# Interface changes in a minibinder against an EthD domain-containing protein

The target is an EthD domain-containing protein from Xylariales, possibly a single domain of it. Its site is mostly helical and mixes hydrophobic with charged side chains.

Target sequence: MASAVVPSNVKQPVRITFFMKKKNNLSHEEFHKYWSEEHSKIFLSVPIVRRNIIRYSQFHSDNSIDLTKFGVGMVGYDGGATMWANNMDELLAVFIDQDYLRTVVLDEEKFFNRTEVVAMFGWDEDKWENVNAS

Starting binder, 79 residues: MDLKELVEEAAELYLSMKFGVGYPYSPTIEELEELAKLLQKIMKKARKGKLDKEEIEKFFEKLAEVAKNVEERERKAEQ

Co-folded model of the target and the binder:
């Protein structure tokens, strides 16, 4: 069986994570529940999202965990929304899509503060996975 | 700056306005829709190798207009 050589920059999906802070009028519990149960359905209902996003995940911050006493800085965000696409053009097409703006972005105004969003853009390199872990 | 670089800058500035990263403004959905329509036209032609200077200039004129309106709304809200 021929093993594939993994080229450094060829055929790698691109990834973006948006880190968000909840709106002040929501509790942490309200933010995480709405984002997980309602917003995710709205996001995945948009046709261009289904065509262009190859993976979507939500990183929910556990604000009870504080590592600063061990010298580790905490980023101070309530969640990270991660999207993967095959290339930047297909990702950009989502963010300029009219249906996306009218459904997803309109819904975002209900639970997080858009002006405090920061992003990390790049690609993944998978180095190992324990397929036997349970 | 050549037209191709301006298209890339247009996309970056749109994303900065939409997500607010490094930009203290929060455009309305309507303002974002207007910018997105202009950018979509530019990007569709760019994928076919067609760069239209007038469309690119129109986008940047609209971007400046939206940025001015957002800044004014934020200034009033902070008073």
């Amino acid at each position: 069986m021929a093993s594939a050589v993994v080229p450094s920059n060829v055929k790698q999906p691109v990834r973006i994570t948006f880190f968000m802070k909840k709106k002040n009028n929501l509790s942490h519990e309200e933010f995480h529940k709405y984002w997980s149960e309602e917003h995710s359905k709205i996001f995945l209902s948009v046709p261009i999202v289904r065509r262009n996003i190859i993976r979507y995940s939500q990183f929910h911050s556990d604000n009870s965990i504080d590592l600063t006493k061990f010298g580790v800085g905490m980023v101070g965000y309530d969640g990270g929304a991660t999207m993967w696409a095959n290339n930047m053009d297909e990702l950009l097409a989502v963010f300029i899509d009219q249906d996306y703006l009218r459904t997803v972005v309109l819904d975002e105004e209900k639970f997080f503060n858009r002006t405090e969003v920061v992003a990390m853009f790049g690609w993944d390199e998978d180095k190992w996975e324990n397929v036997n872990a349970s | 700056m050549d037209l191709k670089e301006l298209v890339e800058e247009a996309a970056e500035l749109y994303l900065s306005m939409k997500f607010g990263v490094g930009y203290p403004y929060s455009p309305t959905i309507e303002e974002l829709e207007e910018l997105a329509k202009l950018l979509q036209k530019i990007m569709k032609k760019a994928r076919k190798g067609k760069l239209d200077k007038e469309e690119i200039e129109k986008f940047f004129e609209k971007l400046a207009e939206v940025a001015k309106n957002v800044e004014e709304r934020e200034r009033k809200a902070e008073q």

The binder's first two helices and their connecting loop cover the site, which includes target L92, F95, I96, L101 and R114. No binder was made or tested, and all structures and binding effects are predictions. Each mutant is built on and compared with the reference, the best design so far.

## 1. S26E+I29D

Binder loop residue S26 hydrogen-bonds to target R114, while I29 in helix 2 rests against target V105, L106 and E109. Relative to the reference, the pair makes a far poorer predicted binder. No reliable complex emerges, possibly because aspartate brings charge to a hydrophobic patch beside a glutamate.

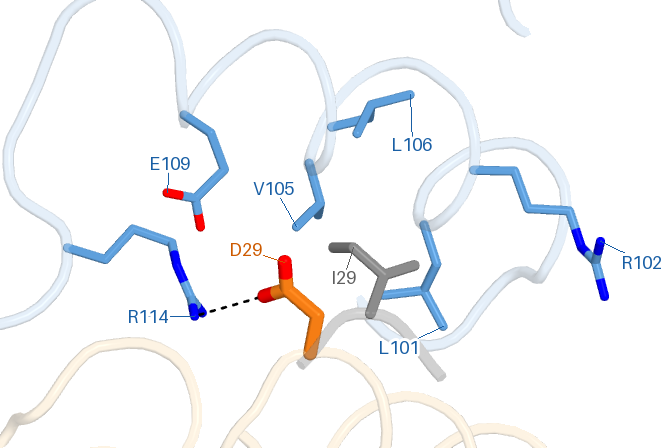
I29D (old side chain gray, new orange) with target V105, L106 and E109 (blue). In every panel, a dashed line is a polar contact in that particular model; only those that persist from model to model count as bonds in the text.

## 2. E33Q

Binder E33, in helix 2, touches target Q98 and L101 and forms a salt bridge with R102. The change is predicted to benefit binding and is carried forward. Q33 retains target L101 and hydrogen-bonds through its backbone to Q98. The salt bridge and binder S26's bond to target R114 disappear, suggesting neither is essential.

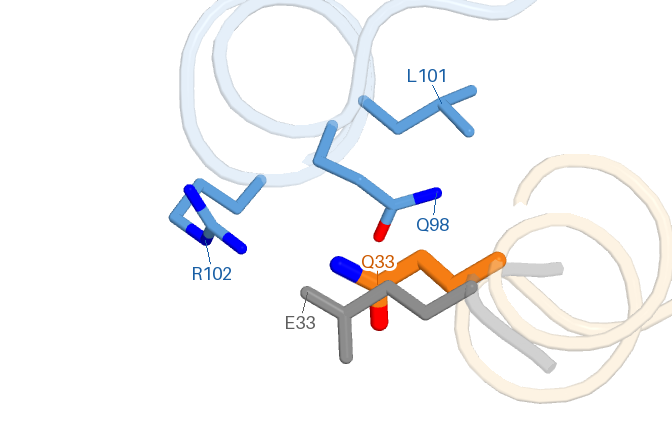
E33Q with target Q98, L101 and R102.

## 3. L15Y+A36V

Binder L15 in helix 1 contacts target L92 and F95; A36 in helix 2 contacts target I96. This mutant is expected to engage much less strongly than the reference. Its placement is uncertain, and either larger side chain might crowd the interface.

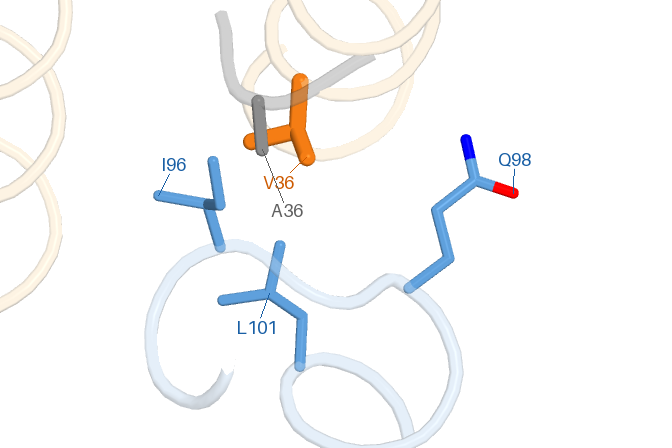
A36V with target I96, Q98 and L101.

## 4. L15W

Binder L15, against target L92 and F95, now changes alone. Tryptophan shifts predicted binding unfavorably. It keeps both partners and adds target I96, which binder L39 also gains. The contacts do not explain the loss, although the bulky ring may fit awkwardly.

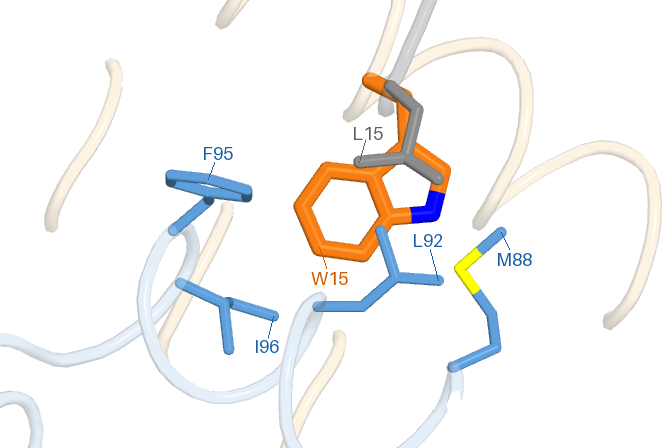
L15W with target M88, L92, F95 and I96.

## 5. A36D+M43Y

In binder helix 2, A36 sits against target I96, and M43 grazes target L92 and I96. The mutant is predicted to associate far less readily than the reference. No dependable bound structure results; burying aspartate against isoleucine is a plausible cost, though tyrosine may contribute.

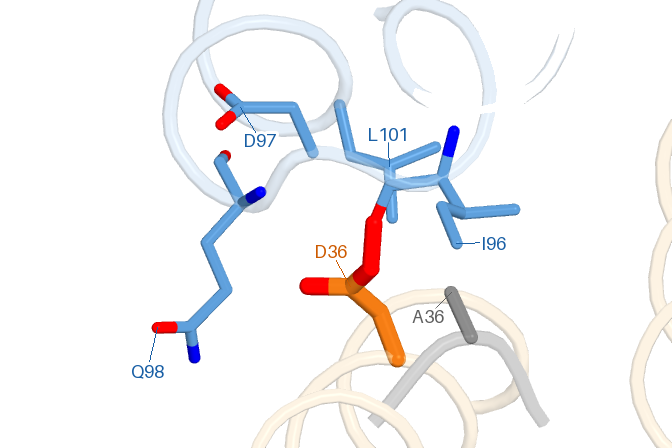
A36D with target I96, D97, Q98 and L101.

## 6. Y23G+S26A

In the binder loop, Y23 brushes target T115, and S26 brushes target R114 and T115. The mutant is expected to bind more avidly than the reference and replaces it. Both new residues keep those marginal contacts, while binder Y14 gains packing against target F95. Smaller loop residues may let helix 1 settle better.

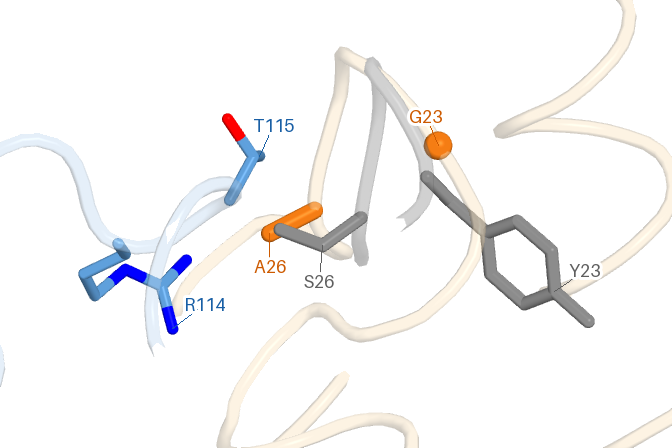
Y23G+S26A with target R114 and T115.

## 7. E8I+Q33Y

Binder E8 in helix 1 scarcely reaches target A4; Q33 hydrogen-bonds to target Q98 and touches L101. Together the changes make a much poorer predicted binder. I8 finds no stable partner, and Y33 leans on target R102 instead. Helix 1 contacts rearrange, with binder A11 and K18 gaining partners while Y14 loses target F95. The lost hydrogen bonds probably matter.

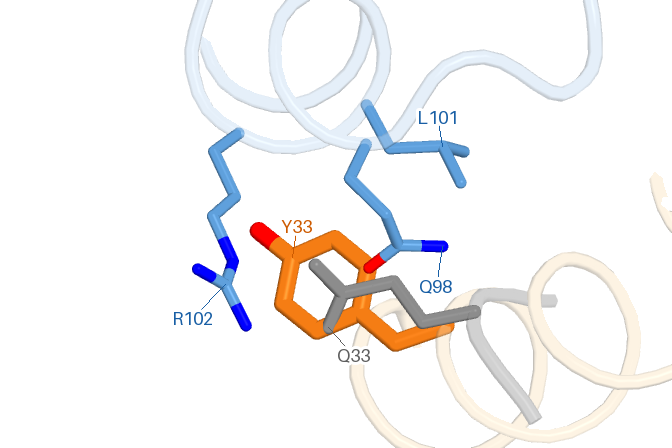
Q33Y with target Q98, L101 and R102.

## 8. Q40Y+R47K

In binder helix 2, Q40 lies against target I96, and R47 has no persistent partner. The pair is very harmful to modelled binding. Y40 still meets target I96 and K47 skims target D89, so the contacts leave the loss unexplained.

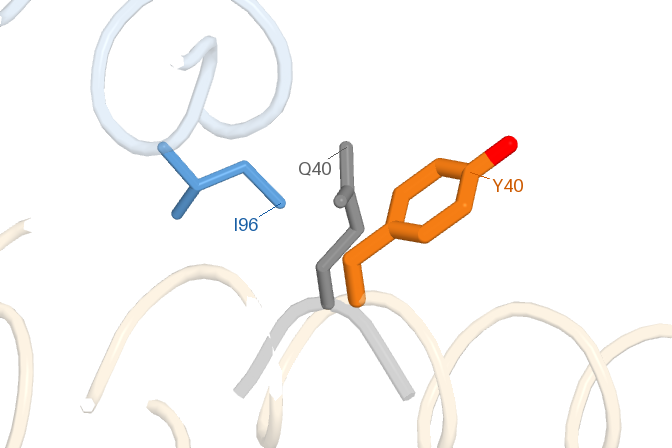
Q40Y with target I96.

## 9. A11Y+I29W+Q33Y

Binder A11 in helix 1 grazes target L92, I29 covers target V105 and L106, and Q33 bonds to target Q98. The mutant is computed to engage far less strongly than the reference. All three rings find partners, and Y33 hydrogen-bonds to target Q98 and R102. However, binder L32, K37 and M43 lose their packing, suggesting that the bulk displaces helix 2.

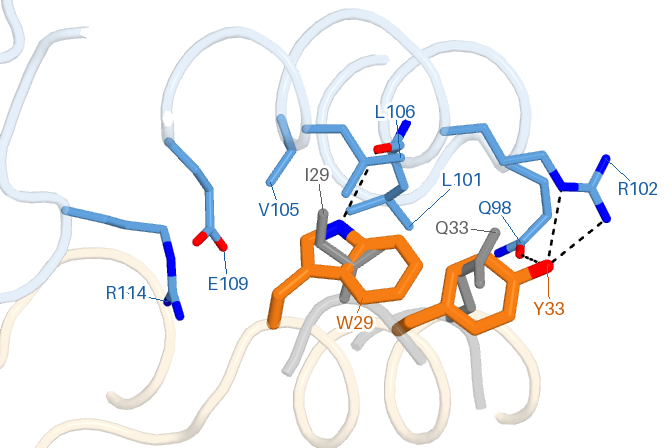
I29W+Q33Y with target Q98, L101, R102 and L106.

## 10. E8W

Binder E8 makes only glancing contact with target A4. Placed in the reference, tryptophan shifts predicted binding unfavorably. W8 reaches target M88, and target L92 trades binder L15 for A11, perhaps a poorer seating of helix 1.

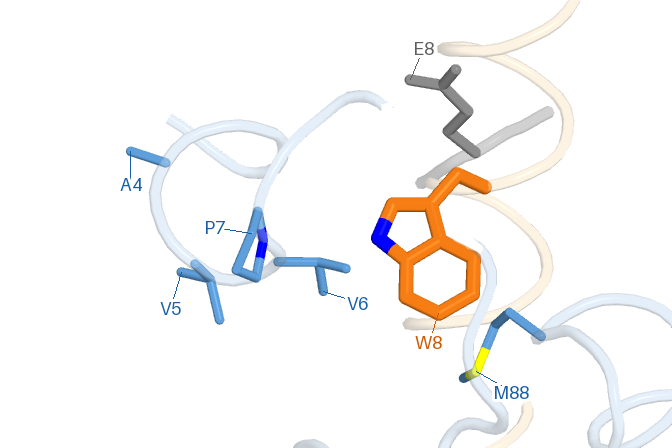
E8W with target A4 and M88.

## 11. Y25K+A26N

Binder loop residues Y25 and A26 lightly touch target T115, with A26 also near target R114. Predicted association is much weaker than for the reference. K25 settles against target T115, but binder P27 loses its backbone bond to target R114, and binder Y14 its packing against target F95. An altered loop shape may be responsible.

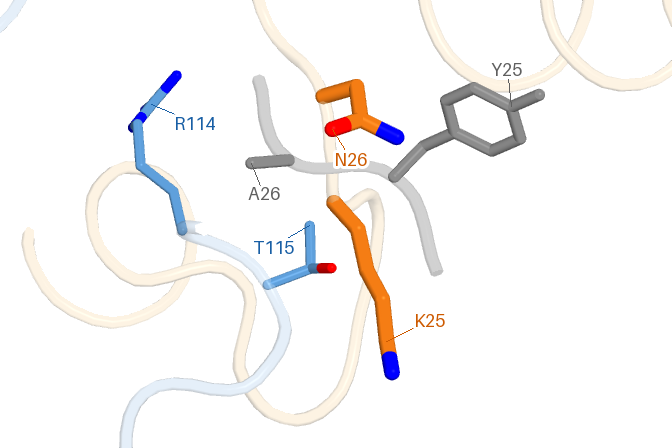
Y25K+A26N with target R114 and T115.

## 12. G20P+R47D

Binder loop residue G20 skims target R114 and T115, while R47 lacks a steady partner. The mutant is expected to bind far less avidly than the reference. P20 meets target T115, D47 stays unengaged, and binder Y14 loses packing against target F95. Proline may restrict the loop, though its effect is not isolated.

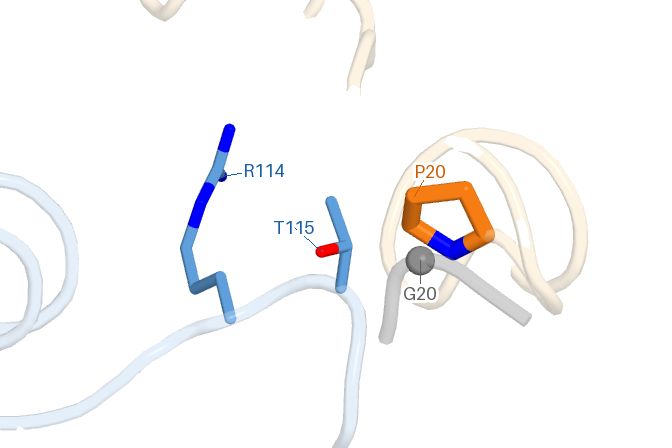
G20P with target R114 and T115.

## 13. K18L+F19Y

Binder K18, ending helix 1, touches target F95, pairs with E108 and bonds through its backbone to R114. Binder F19, in the loop, contacts target F18 and V117. The changes make a better predicted binder, which becomes the reference.

L18 loses the salt bridge but adds target V105. Y19 keeps its partners, adds target F112 and R114, and hydrogen-bonds to E108. Binder G20 and G23 gain backbone bonds to target R114 and T115, respectively. The changes may cooperate, tyrosine taking over the polar contact as leucine extends hydrophobic packing.

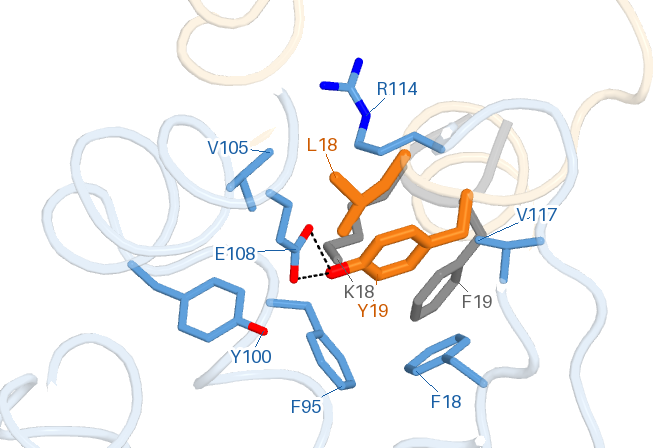
K18L+F19Y with target F18, F95, V105, E108, R114 and V117.

## 14. L15S+L18F

Binder L15 covers target L92 and F95; L18 covers target F95 and V105. The pair is predicted to harm binding greatly. S15 makes only faint contacts, the new phenylalanine adds target L101, and binder G20 and G23 lose their bonds to the target. Serine probably leaves a gap, while the ring may disturb the loop.

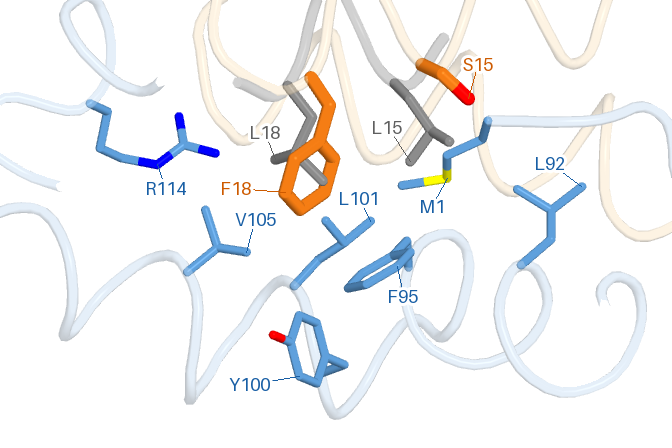
L15S+L18F with target L92, F95, L101 and V105.

## 15. P24Y+Q33N

Binder loop residue P24 has no lasting contact, whereas Q33 bonds to target Q98 and touches L101. The mutant is modelled to engage less strongly than the reference. Y24 grazes target T115; N33 touches target Q98 but loses the hydrogen bonds and L101. Asparagine may be too short.

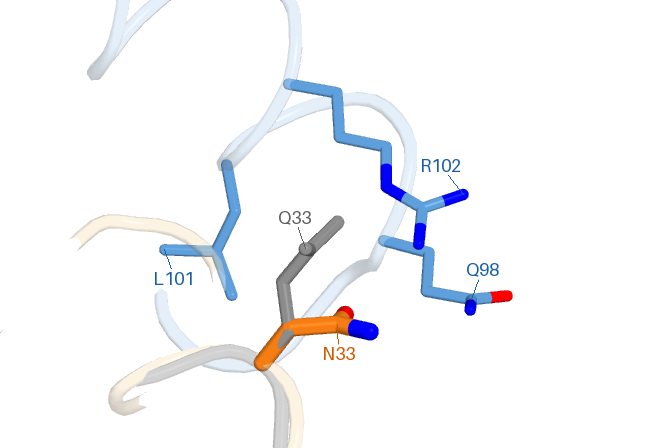
Q33N with target Q98, L101 and R102.

## 16. L15M+Y25I+A46W

Binder L15 contacts target L92 and F95, Y25 brushes target T115, and A46 in helix 2 is unengaged. The changes shift predicted binding favorably and are kept. All three positions contact the target as before, and binder G23 loses its bond to target T115, leaving the gain unexplained. Flexible methionine may simply fit better.

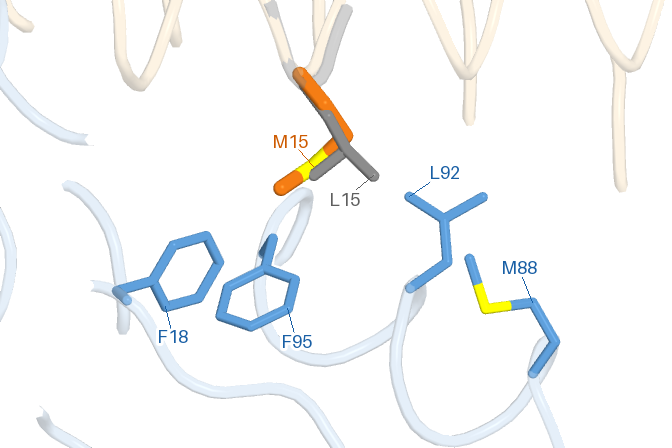
L15M with target F18, M88, L92 and F95.

## The resulting design and what the target favors

Mutant 16 is the best overall. It carries L15M+K18L+F19Y+Y23G+Y25I+S26A+E33Q+A46W and is predicted to bind far better than the starting design, with a confidently modelled interface.

Final sequence: MDLKELVEEAAELYMSMLYGVGGPIAPTIEELQELAKLLQKIMKKWRKGKLDKEEIEKFFEKLAEVAKNVEERERKAEQ

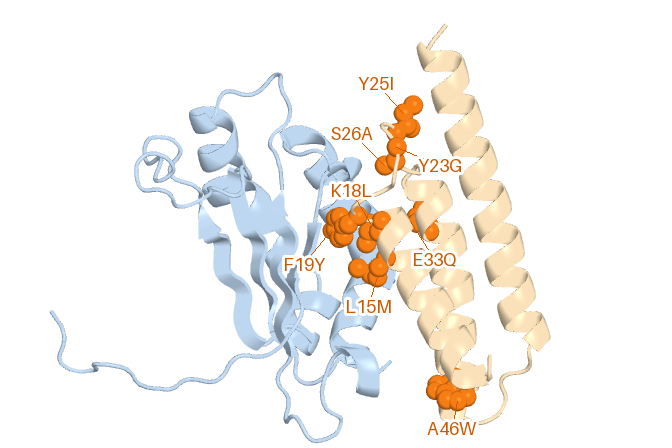
The final complex, with the target pale blue, the binder pale orange and changed side chains as orange spheres.

The predictions favor closely fitted hydrophobic cover over target L92, F95, I96, L101, V105 and L106. The binder supplies it through Y14, medium-sized nonpolar side chains at 15, 18, 29, 32, 39 and 43, and a small alanine at 36. Favored polar contacts come from uncharged binder groups: Q33 to target Q98, Y19 to target E108, Y14 and Q40 to the target backbone, and the backbones of L18, G20 and P27 to target R114.

The predictions disfavor tryptophan at binder positions 8 and 15. With less certainty, because these changes come in combinations, they also disfavor aspartate at 29 or 36, serine or tyrosine at 15, tyrosine or asparagine at 33, and proline at 20. Added bulk appears to be a poor trade when it displaces existing packing.